# Substitutions in a minibinder against a bacterial rhodanese-related sulfurtransferase

Target, a bacterial rhodanese-related sulfurtransferase: MRALDRLQKWYADQCDGDWEHSFGIRIDTLDNPGWTVSVDLIDTVLQDKPYAPIRRGDSETDAQWLYCKVDSGRFEAAGGVACLPDMLEQFLCWAGY

Starting binder: LEARPGDRYSVRLELDENGEIYFRVAVFTPRPDGTEEETVYYLNAVEWDEAFERMAAALAAAQ

This is the structural model for those sequences.
Amino acid sequence: MRALDRLQKWYADQCDGDWEHSFGIRIDTLDNPGWTVSVDLIDTVLQDKPYAPIRRGDSETDAQWLYCKVDSGRFEAAGGVACLPDMLEQFLCWAGY
Amino acid sequence: LEARPGDRYSVRLELDENGEIYFRVAVFTPRPDGTEEETVYYLNAVEWDEAFERMAAALAAAQ
């Protein structure tokens, strides 16, 4: 998957023997159902980069809903069960990868 | 990886000794007594792509 190769590159670029012991990438399930993604931005070049939040669809009525934001030094996304690749793509495009 | 309705997942990305990304996937399977059984898998990217479709389908089926 092309997005997965780009994600691997970004993550590897952050790993300097120190960052990855405190920070990383998490993917978790939602009860609603769906996925969340959390990417730590502290001590990366993205830490202070602006991000315009994205909302698509209604989580109550759309299977392919999506929400992405940057908050408190993290990129955070949530979305429907099939939307995980789209969440990763939103992060990667913003990150320039 | 076996994905059943009712399972939930917690995934972390990590690097192996060769600098390749892998997925540490913790699967939590509910038990009748209200506890959860944790099973951990270490998947490469190909295994992740296959597992994602099964996990997404199982999540959709559990609603």

Nothing here was measured: every structure and every effect on binding is a prediction.

## Arg12→Met

Arg12, in the binder's first strand, lay against target Arg26. With methionine there, predicted affinity was essentially unchanged, and the starting design remained the baseline. Met12 also rested on Arg26, suggesting that this contact did not need a charged side chain.

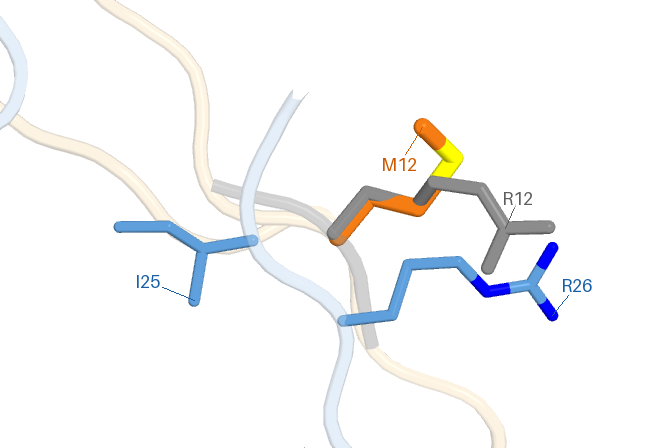
Arg12→Met beside target Ile25 and Arg26, with the old side chain in gray, the new one in orange and target residues in blue. Each close-up shows one of several predicted models, with close polar atoms joined by dashes; the text counts only contacts that most of the models share.

## Val11→Ile and Ala60→Leu

First-strand Val11 touched target Ile27 and paired with its backbone, while helical Ala60 only grazed target Val81. The candidate was more likely to bind, by the model, and became the baseline. Ile11 kept valine's contacts, and Leu60 now packed against Val81. Added hydrophobic contact probably helped, though neither substitution was tested alone.

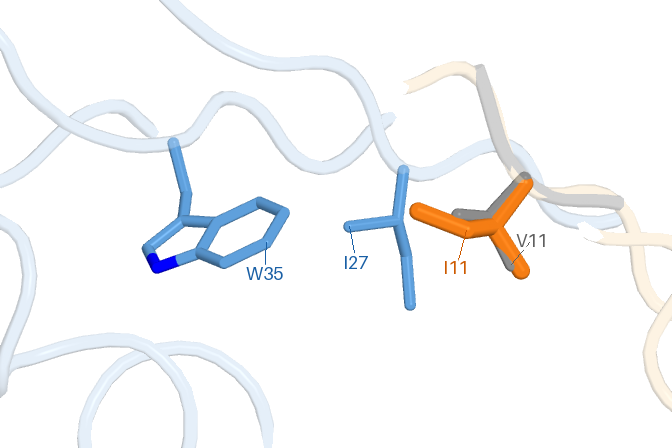
Val11→Ile with target Ile27 and Trp35.

## Leu59→Tyr

Leu59, in the binder's helix, sat against target Thr29, Trp35 and Val81. Tyrosine was predicted to weaken binding greatly and was not kept. It reached target Pro33 and Gly34 and hydrogen-bonded to the backbone of Leu30 and Gly34, but left Trp35. Binder Met55 also lost Trp35, and binder Ile21 lost target Ala12. The new hydrogen bonds apparently could not repay the lost packing.

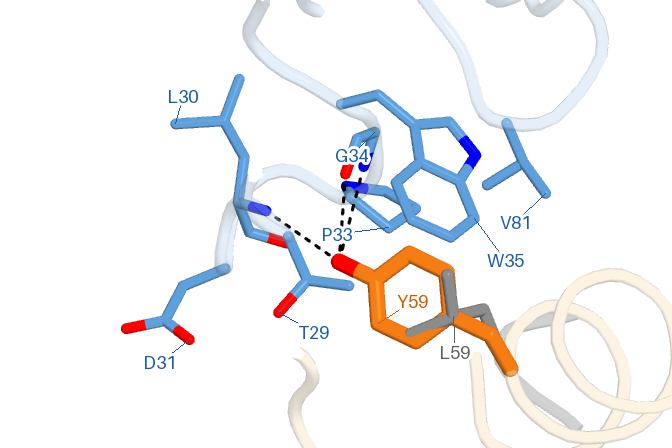
Leu59→Tyr among target Thr29, Leu30, Pro33, Gly34, Trp35 and Val81.

## Arg12→Ser and Leu60→Gly

Binder Arg12 lay against the like-charged target Arg26, and Leu60 covered target Val81. Predicted affinity was far lower after the two substitutions, so the baseline stood. Ser12 scarcely reached target Ile25 and Arg26, and Gly60 hardly met Val81. Lost packing at either site could be responsible, as could glycine's tendency to destabilize helices.

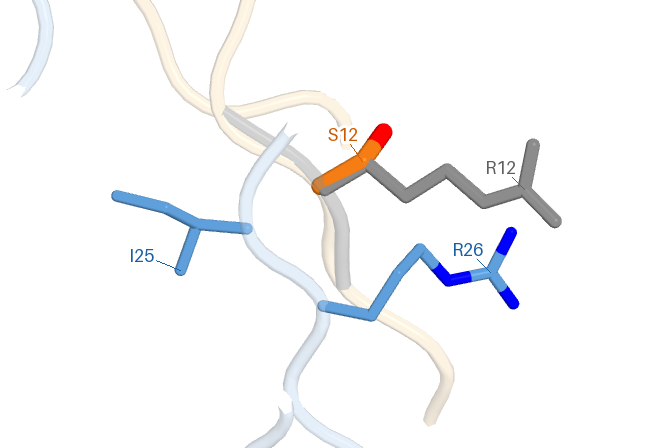
Arg12→Ser beside target Ile25 and Arg26.

## Leu13→Met

First-strand Leu13 nestled among target Leu7, Tyr11 and Ile25, with backbone hydrogen bonds to Tyr11 and Ile25. Methionine made the binder less likely to bind, by the model, and was dropped. Met13 retained all these contacts, although binder Ile21 lost target Ala12. The contacts explain little, but a flexible, unbranched chain may fill this site less snugly.

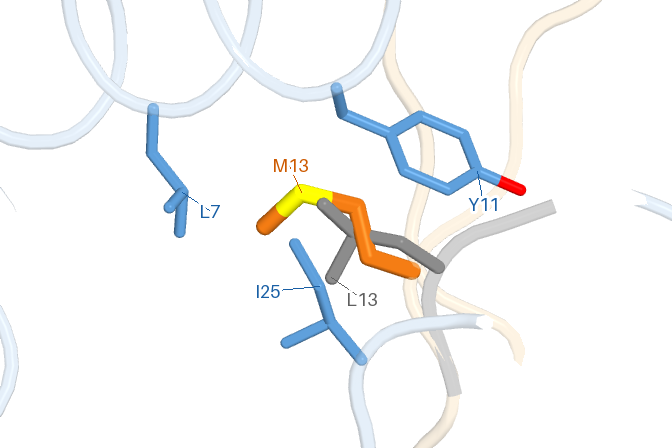
Leu13→Met among target Leu7, Tyr11 and Ile25.

## Leu13→Phe

An aromatic ring replaced the same leucine, against target Leu7, Tyr11 and Ile25. Predicted affinity fell, and leucine stayed. Phe13 preserved the packing partners and hydrogen bonds, and binder Phe23 gained contact with target Gln8. No lost contact accounted for the result, though together with methionine it suggested that shape mattered beyond hydrophobicity.

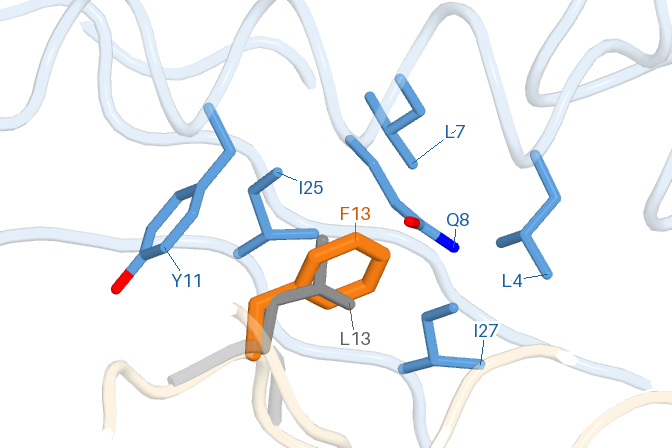
Leu13→Phe with target Leu7, Gln8, Tyr11 and Ile25.

## Asp49→Met

Asp49, in the binder's helix, formed a salt bridge with target Arg2. The methionine candidate was about as likely to bind as the baseline, by the model, and was not adopted. Met49 traded the salt bridge for packing against target Leu4. The two interactions may have been of similar worth, or both minor.

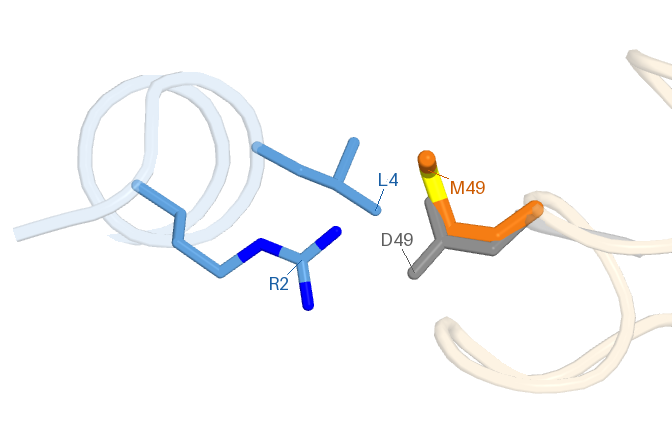
Asp49→Met near target Arg2 and Leu4.

## Leu59→Val

This substitution shortened the binder side chain that spanned target Thr29, Trp35 and Val81. It was predicted to weaken binding, so Leu59 was retained. Val59 touched only Trp35, and binder Met55 lost its own contact with that ring. Valine probably lacked the reach for this site, and it also suits helices less well than leucine.

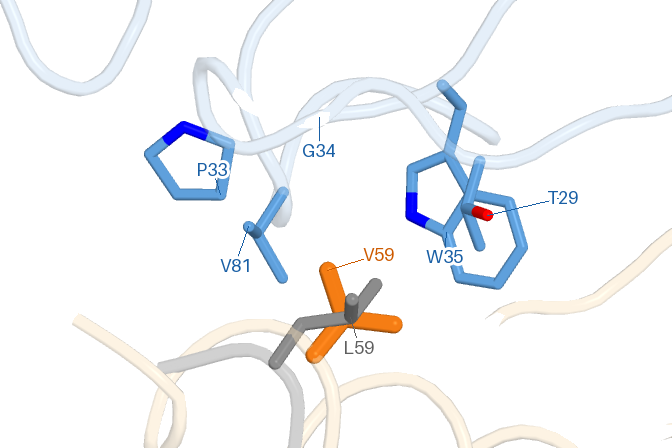
Leu59→Val facing target Thr29, Trp35 and Val81.

## Leu13→Ile and Leu15→Asp

In the binder's first strand, Leu13 contacted target Leu7, Tyr11 and Ile25, and Leu15 met target Cys15. The candidate had lower predicted affinity and was set aside. Ile13 kept only its packing and backbone pairing with Ile25, Asp15 touched Tyr11 in place of Cys15, and binder Ile21 lost target Ala12. Either the altered branching at position 13 or the charge replacing a hydrophobic residue at 15 could explain the decline.

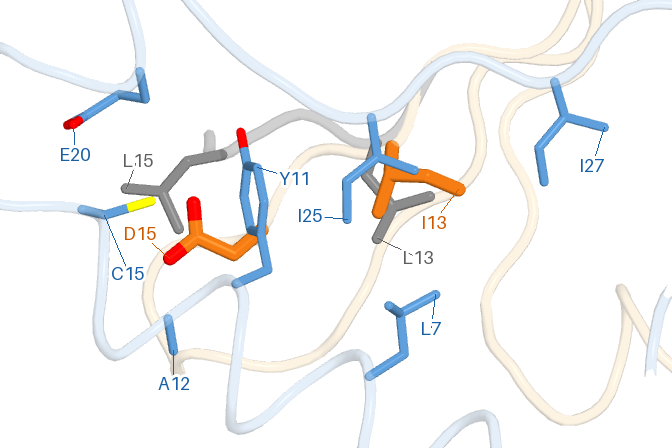
Leu13→Ile and Leu15→Asp with target Leu7, Tyr11, Ala12, Cys15 and Ile25.

## Leu13→Tyr

Tyrosine took the place of binder Leu13 among target Leu7, Tyr11 and Ile25. By the model, this candidate was much less likely to bind, and the baseline held. Tyr13 kept leucine's contacts and added target Gln8, but binder Phe23 lost target Leu4 and binder Met55 lost target Trp35. Since phenylalanine had cost less, accommodating the extra hydroxyl may have disturbed the wider interface.

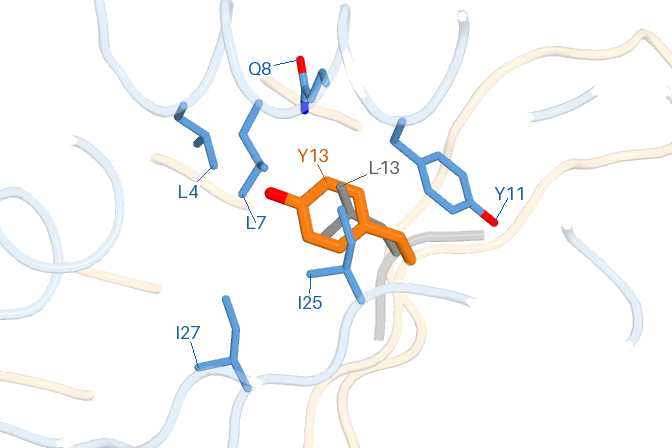
Leu13→Tyr among target Leu4, Leu7, Gln8, Tyr11 and Ile25.

## Tyr9→Phe

First-strand Tyr9 lay against target Thr29 and Trp35 and made backbone hydrogen bonds to Thr29. Removing its hydroxyl was predicted to strengthen binding, and Phe9 entered the baseline. The local contacts persisted, while binder Phe23 gained target Gln8. They offered no clear explanation, though a less polar ring may sit more comfortably beside Trp35.

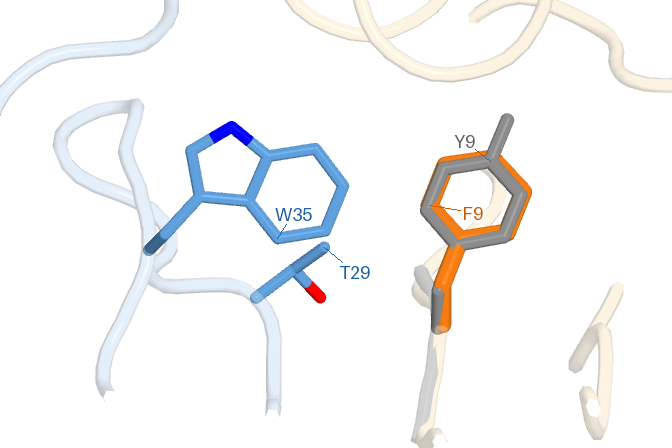
Tyr9→Phe beside target Thr29 and Trp35.

## Trp48→Phe

Trp48, in the binder's helix, rested on target Leu4. Predicted affinity was higher with phenylalanine, which was carried forward. Phe48 still met Leu4, and binder Asp49 now touched that leucine and hydrogen-bonded to the backbone of target Met1. Binder Phe52 also reached Met1. The smaller ring plausibly let its neighbors settle against the target's N-terminus.

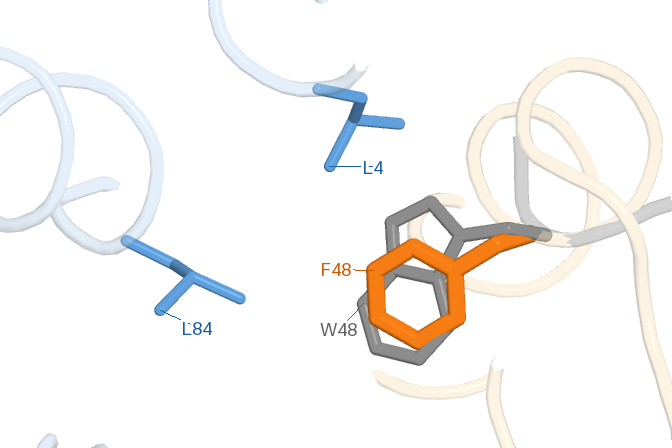
Trp48→Phe with target Leu4 and Leu84.

## Ile11→Val and Asp49→Ala

Binder Ile11 packed and paired with target Ile27, while Asp49 touched target Met1 and Leu4 and hydrogen-bonded to the Met1 backbone. Together the substitutions left predicted affinity about level, and neither was kept. Val11 held the Ile27 contacts, whereas Ala49 only brushed Met1 and Leu4. Unless opposing effects cancelled, neither isoleucine's extra carbon nor aspartate's hydrogen bond contributed much.

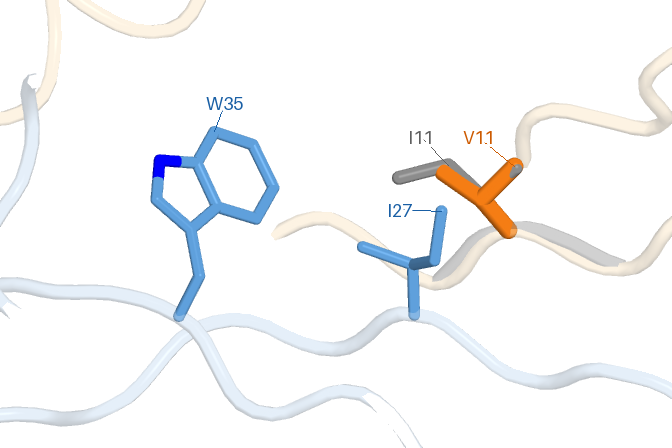
Ile11→Val with target Ile27 and Trp35.

## Phe9→Tyr and Leu13→His

Binder Phe9 contacted target Thr29 and Trp35, and Leu13 lay among target Leu7, Tyr11 and Ile25. The pair was predicted to weaken binding sharply and was discarded. Tyr9 kept its contacts and binder Ile11 gained Trp35, but His13, though beside the same partners, lost the backbone hydrogen bonds to Tyr11 and Ile25. Tyr9 had already proved less favorable in the model, and a polar ring in the hydrophobic site at 13 probably added to the cost.

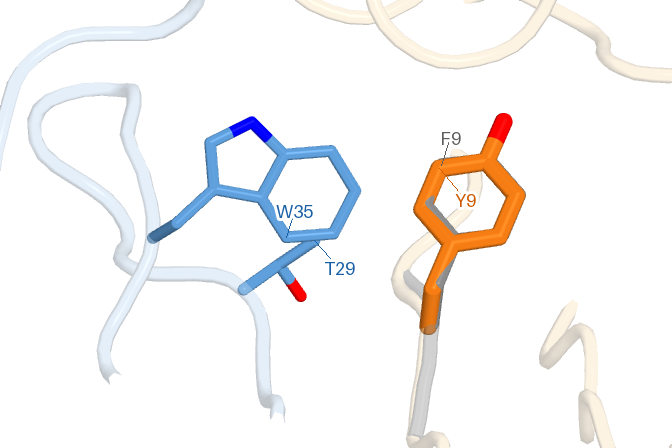
Phe9→Tyr beside target Thr29 and Trp35.

## Leu59→Tyr with Phe9 and Phe48 present

Binder Leu59, still against target Thr29, Trp35 and Val81, was changed to tyrosine on the updated baseline. Predicted affinity was again far lower, and leucine remained. As before, Tyr59 gave up Trp35 while hydrogen-bonding to the target backbone at Leu30 and Gly34. Binder Ile21 and Asp49 lost hydrogen bonds to target Gln8 and Met1, respectively, and binder Phe52 lost Met1. The bulky ring may have shifted how the whole binder sat.

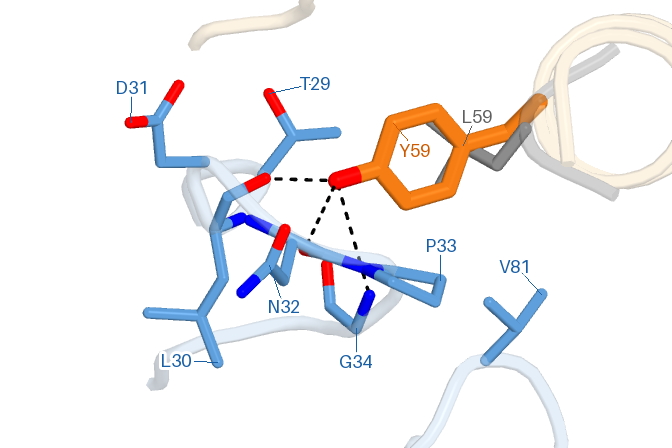
Leu59→Tyr among target Thr29, Leu30, Pro33, Gly34 and Val81.

## Ile21→Val and Phe23→Leu

In the binder's second strand, Ile21 touched target Gln8, Tyr11 and Ala12, with a backbone hydrogen bond to Gln8, and Phe23 met target Leu4 and Gln8. The candidate was neither more nor less likely to bind, by the model, so the baseline stayed. Val21 kept isoleucine's contacts, while Leu23 retained only Leu4. Binder Ile11, Leu13 and Ala45 gained target Trp35, Gln8 and Leu4, respectively, as Asp49 lost Leu4. Such repacking may have compensated for the smaller side chains.

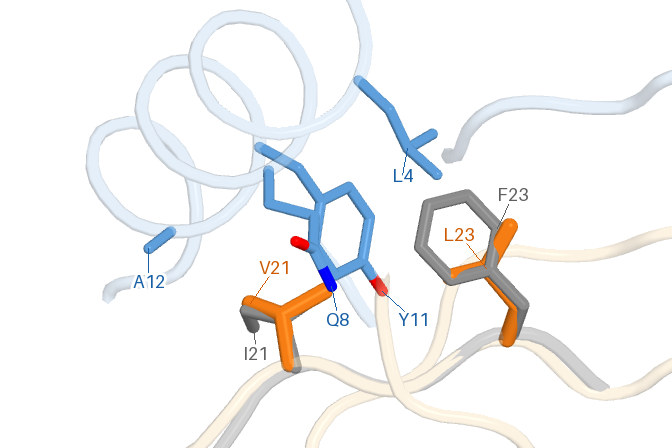
Ile21→Val and Phe23→Leu facing target Leu4, Gln8, Tyr11 and Ala12.

## Leu13→Lys and Leu59→Ile

Binder Leu13 packed with target Leu7, Tyr11 and Ile25, and Leu59 with target Thr29, Trp35 and Val81. The model rated this candidate far less likely to bind, and it was not retained. It could not be placed reliably on the target, so its contacts were unknown. Burying lysine's charge would probably be costly, but isoleucine at 59 may also have contributed.

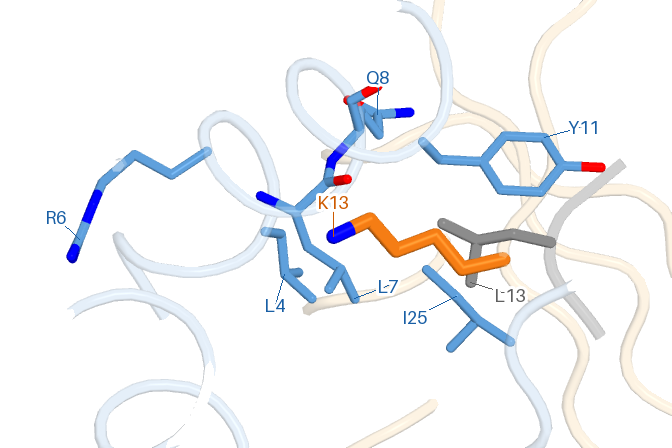
Leu13→Lys, laid onto the earlier design's pose, near target Leu7, Tyr11 and Ile25.

## Glu14→Arg

First-strand Glu14 made only glancing contact with target Tyr11. Reversing its charge had no appreciable effect on predicted affinity, and glutamate stayed. Arg14 was just as marginal to Tyr11, consistent with a side chain pointing away from the interface, as expected next to the target-facing Leu13 in a strand.

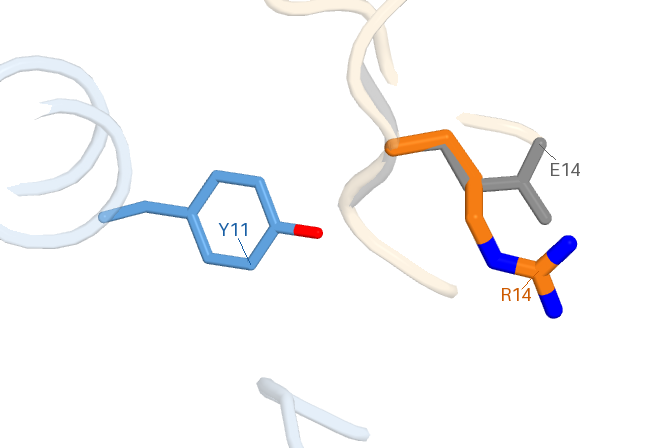
Glu14→Arg near target Tyr11.

## Ala45→Glu and Met55→Leu

In the binder's helix, Ala45 lightly touched target Leu4, Asp5 and Gln8, and Met55 lay on target Trp35. The substitutions were predicted to leave binding much as it was and were not adopted. Glu45 packed against Leu4, Asp5 and Gln8 and hydrogen-bonded to Gln8, but brought its negative charge close to Asp5. Leu55 kept Trp35, binder Leu15 gained target Tyr11, and binder Ile21 lost its hydrogen bond to Gln8. The gains and penalties may have balanced.

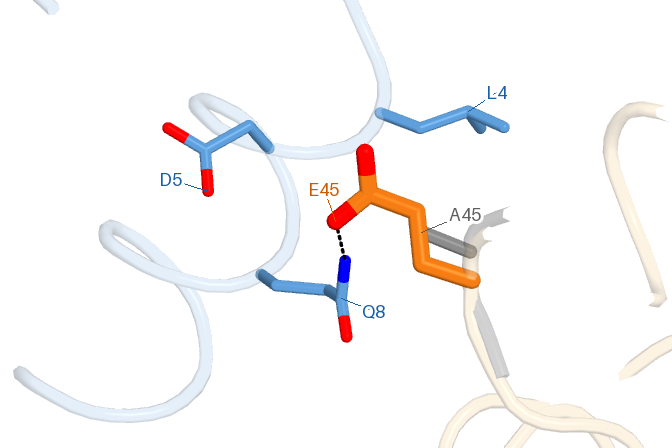
Ala45→Glu beside target Leu4, Asp5 and Gln8.

## The final design

The best design overall was the baseline established by Trp48→Phe, which also carried Tyr9→Phe, Val11→Ile and Ala60→Leu. Its predicted affinity was far higher than that of the starting binder, and its interface was modelled with confidence.

Final binder: LEARPGDRFSIRLELDENGEIYFRVAVFTPRPDGTEEETVYYLNAVEFDEAFERMAAALLAAQ

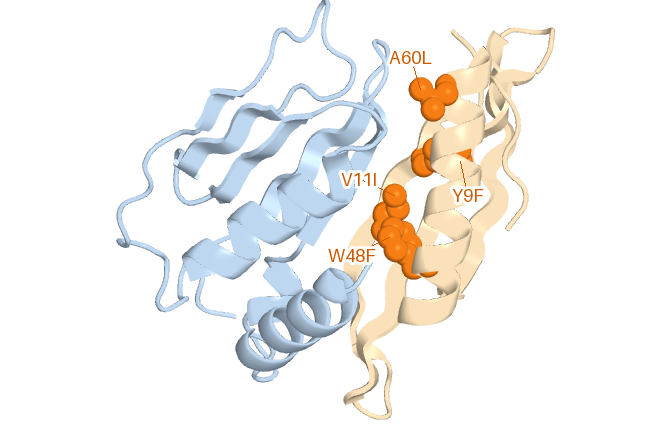
The final complex, with the target in pale blue, the binder in pale orange and side chains that differ from the start as orange spheres.

## What the target wants from a binder

The predictions favored a binder strand paired through positions 9, 11 and 13 with the backbone of target Thr29, Ile27 and Ile25, flanked by closely fitted hydrophobic side chains. Leucine was preferred at binder position 13, against target Leu7, Tyr11 and Ile25, and at 59, across target Thr29, Trp35 and Val81. Phenylalanine was favored over tyrosine at 9, beside target Trp35, and over tryptophan at 48, beside target Leu4. Binder Ile11 and Leu60 were favored as a pair, with indirect evidence pointing to Leu60 on target Val81.

Binder Leu15, Ile21, Phe23, Phe52 and Met55 supplied further hydrophobic contact, although Phe52 was never varied. The model tolerated methionine at 12 or 49, arginine at 14 and, in paired substitutions, similar hydrophobic residues at 21, 23 and 55.

The predictions argued against methionine or aromatic rings at 13, and against tyrosine or the shorter valine at 59. Candidates with isoleucine, histidine or lysine at 13, aspartate at 15, or serine at 12 with glycine at 60 were also disfavored, though those effects were not isolated. Overall, the model favored preserving strand pairing and hydrophobic fit over adding bulk or new hydrogen bonds.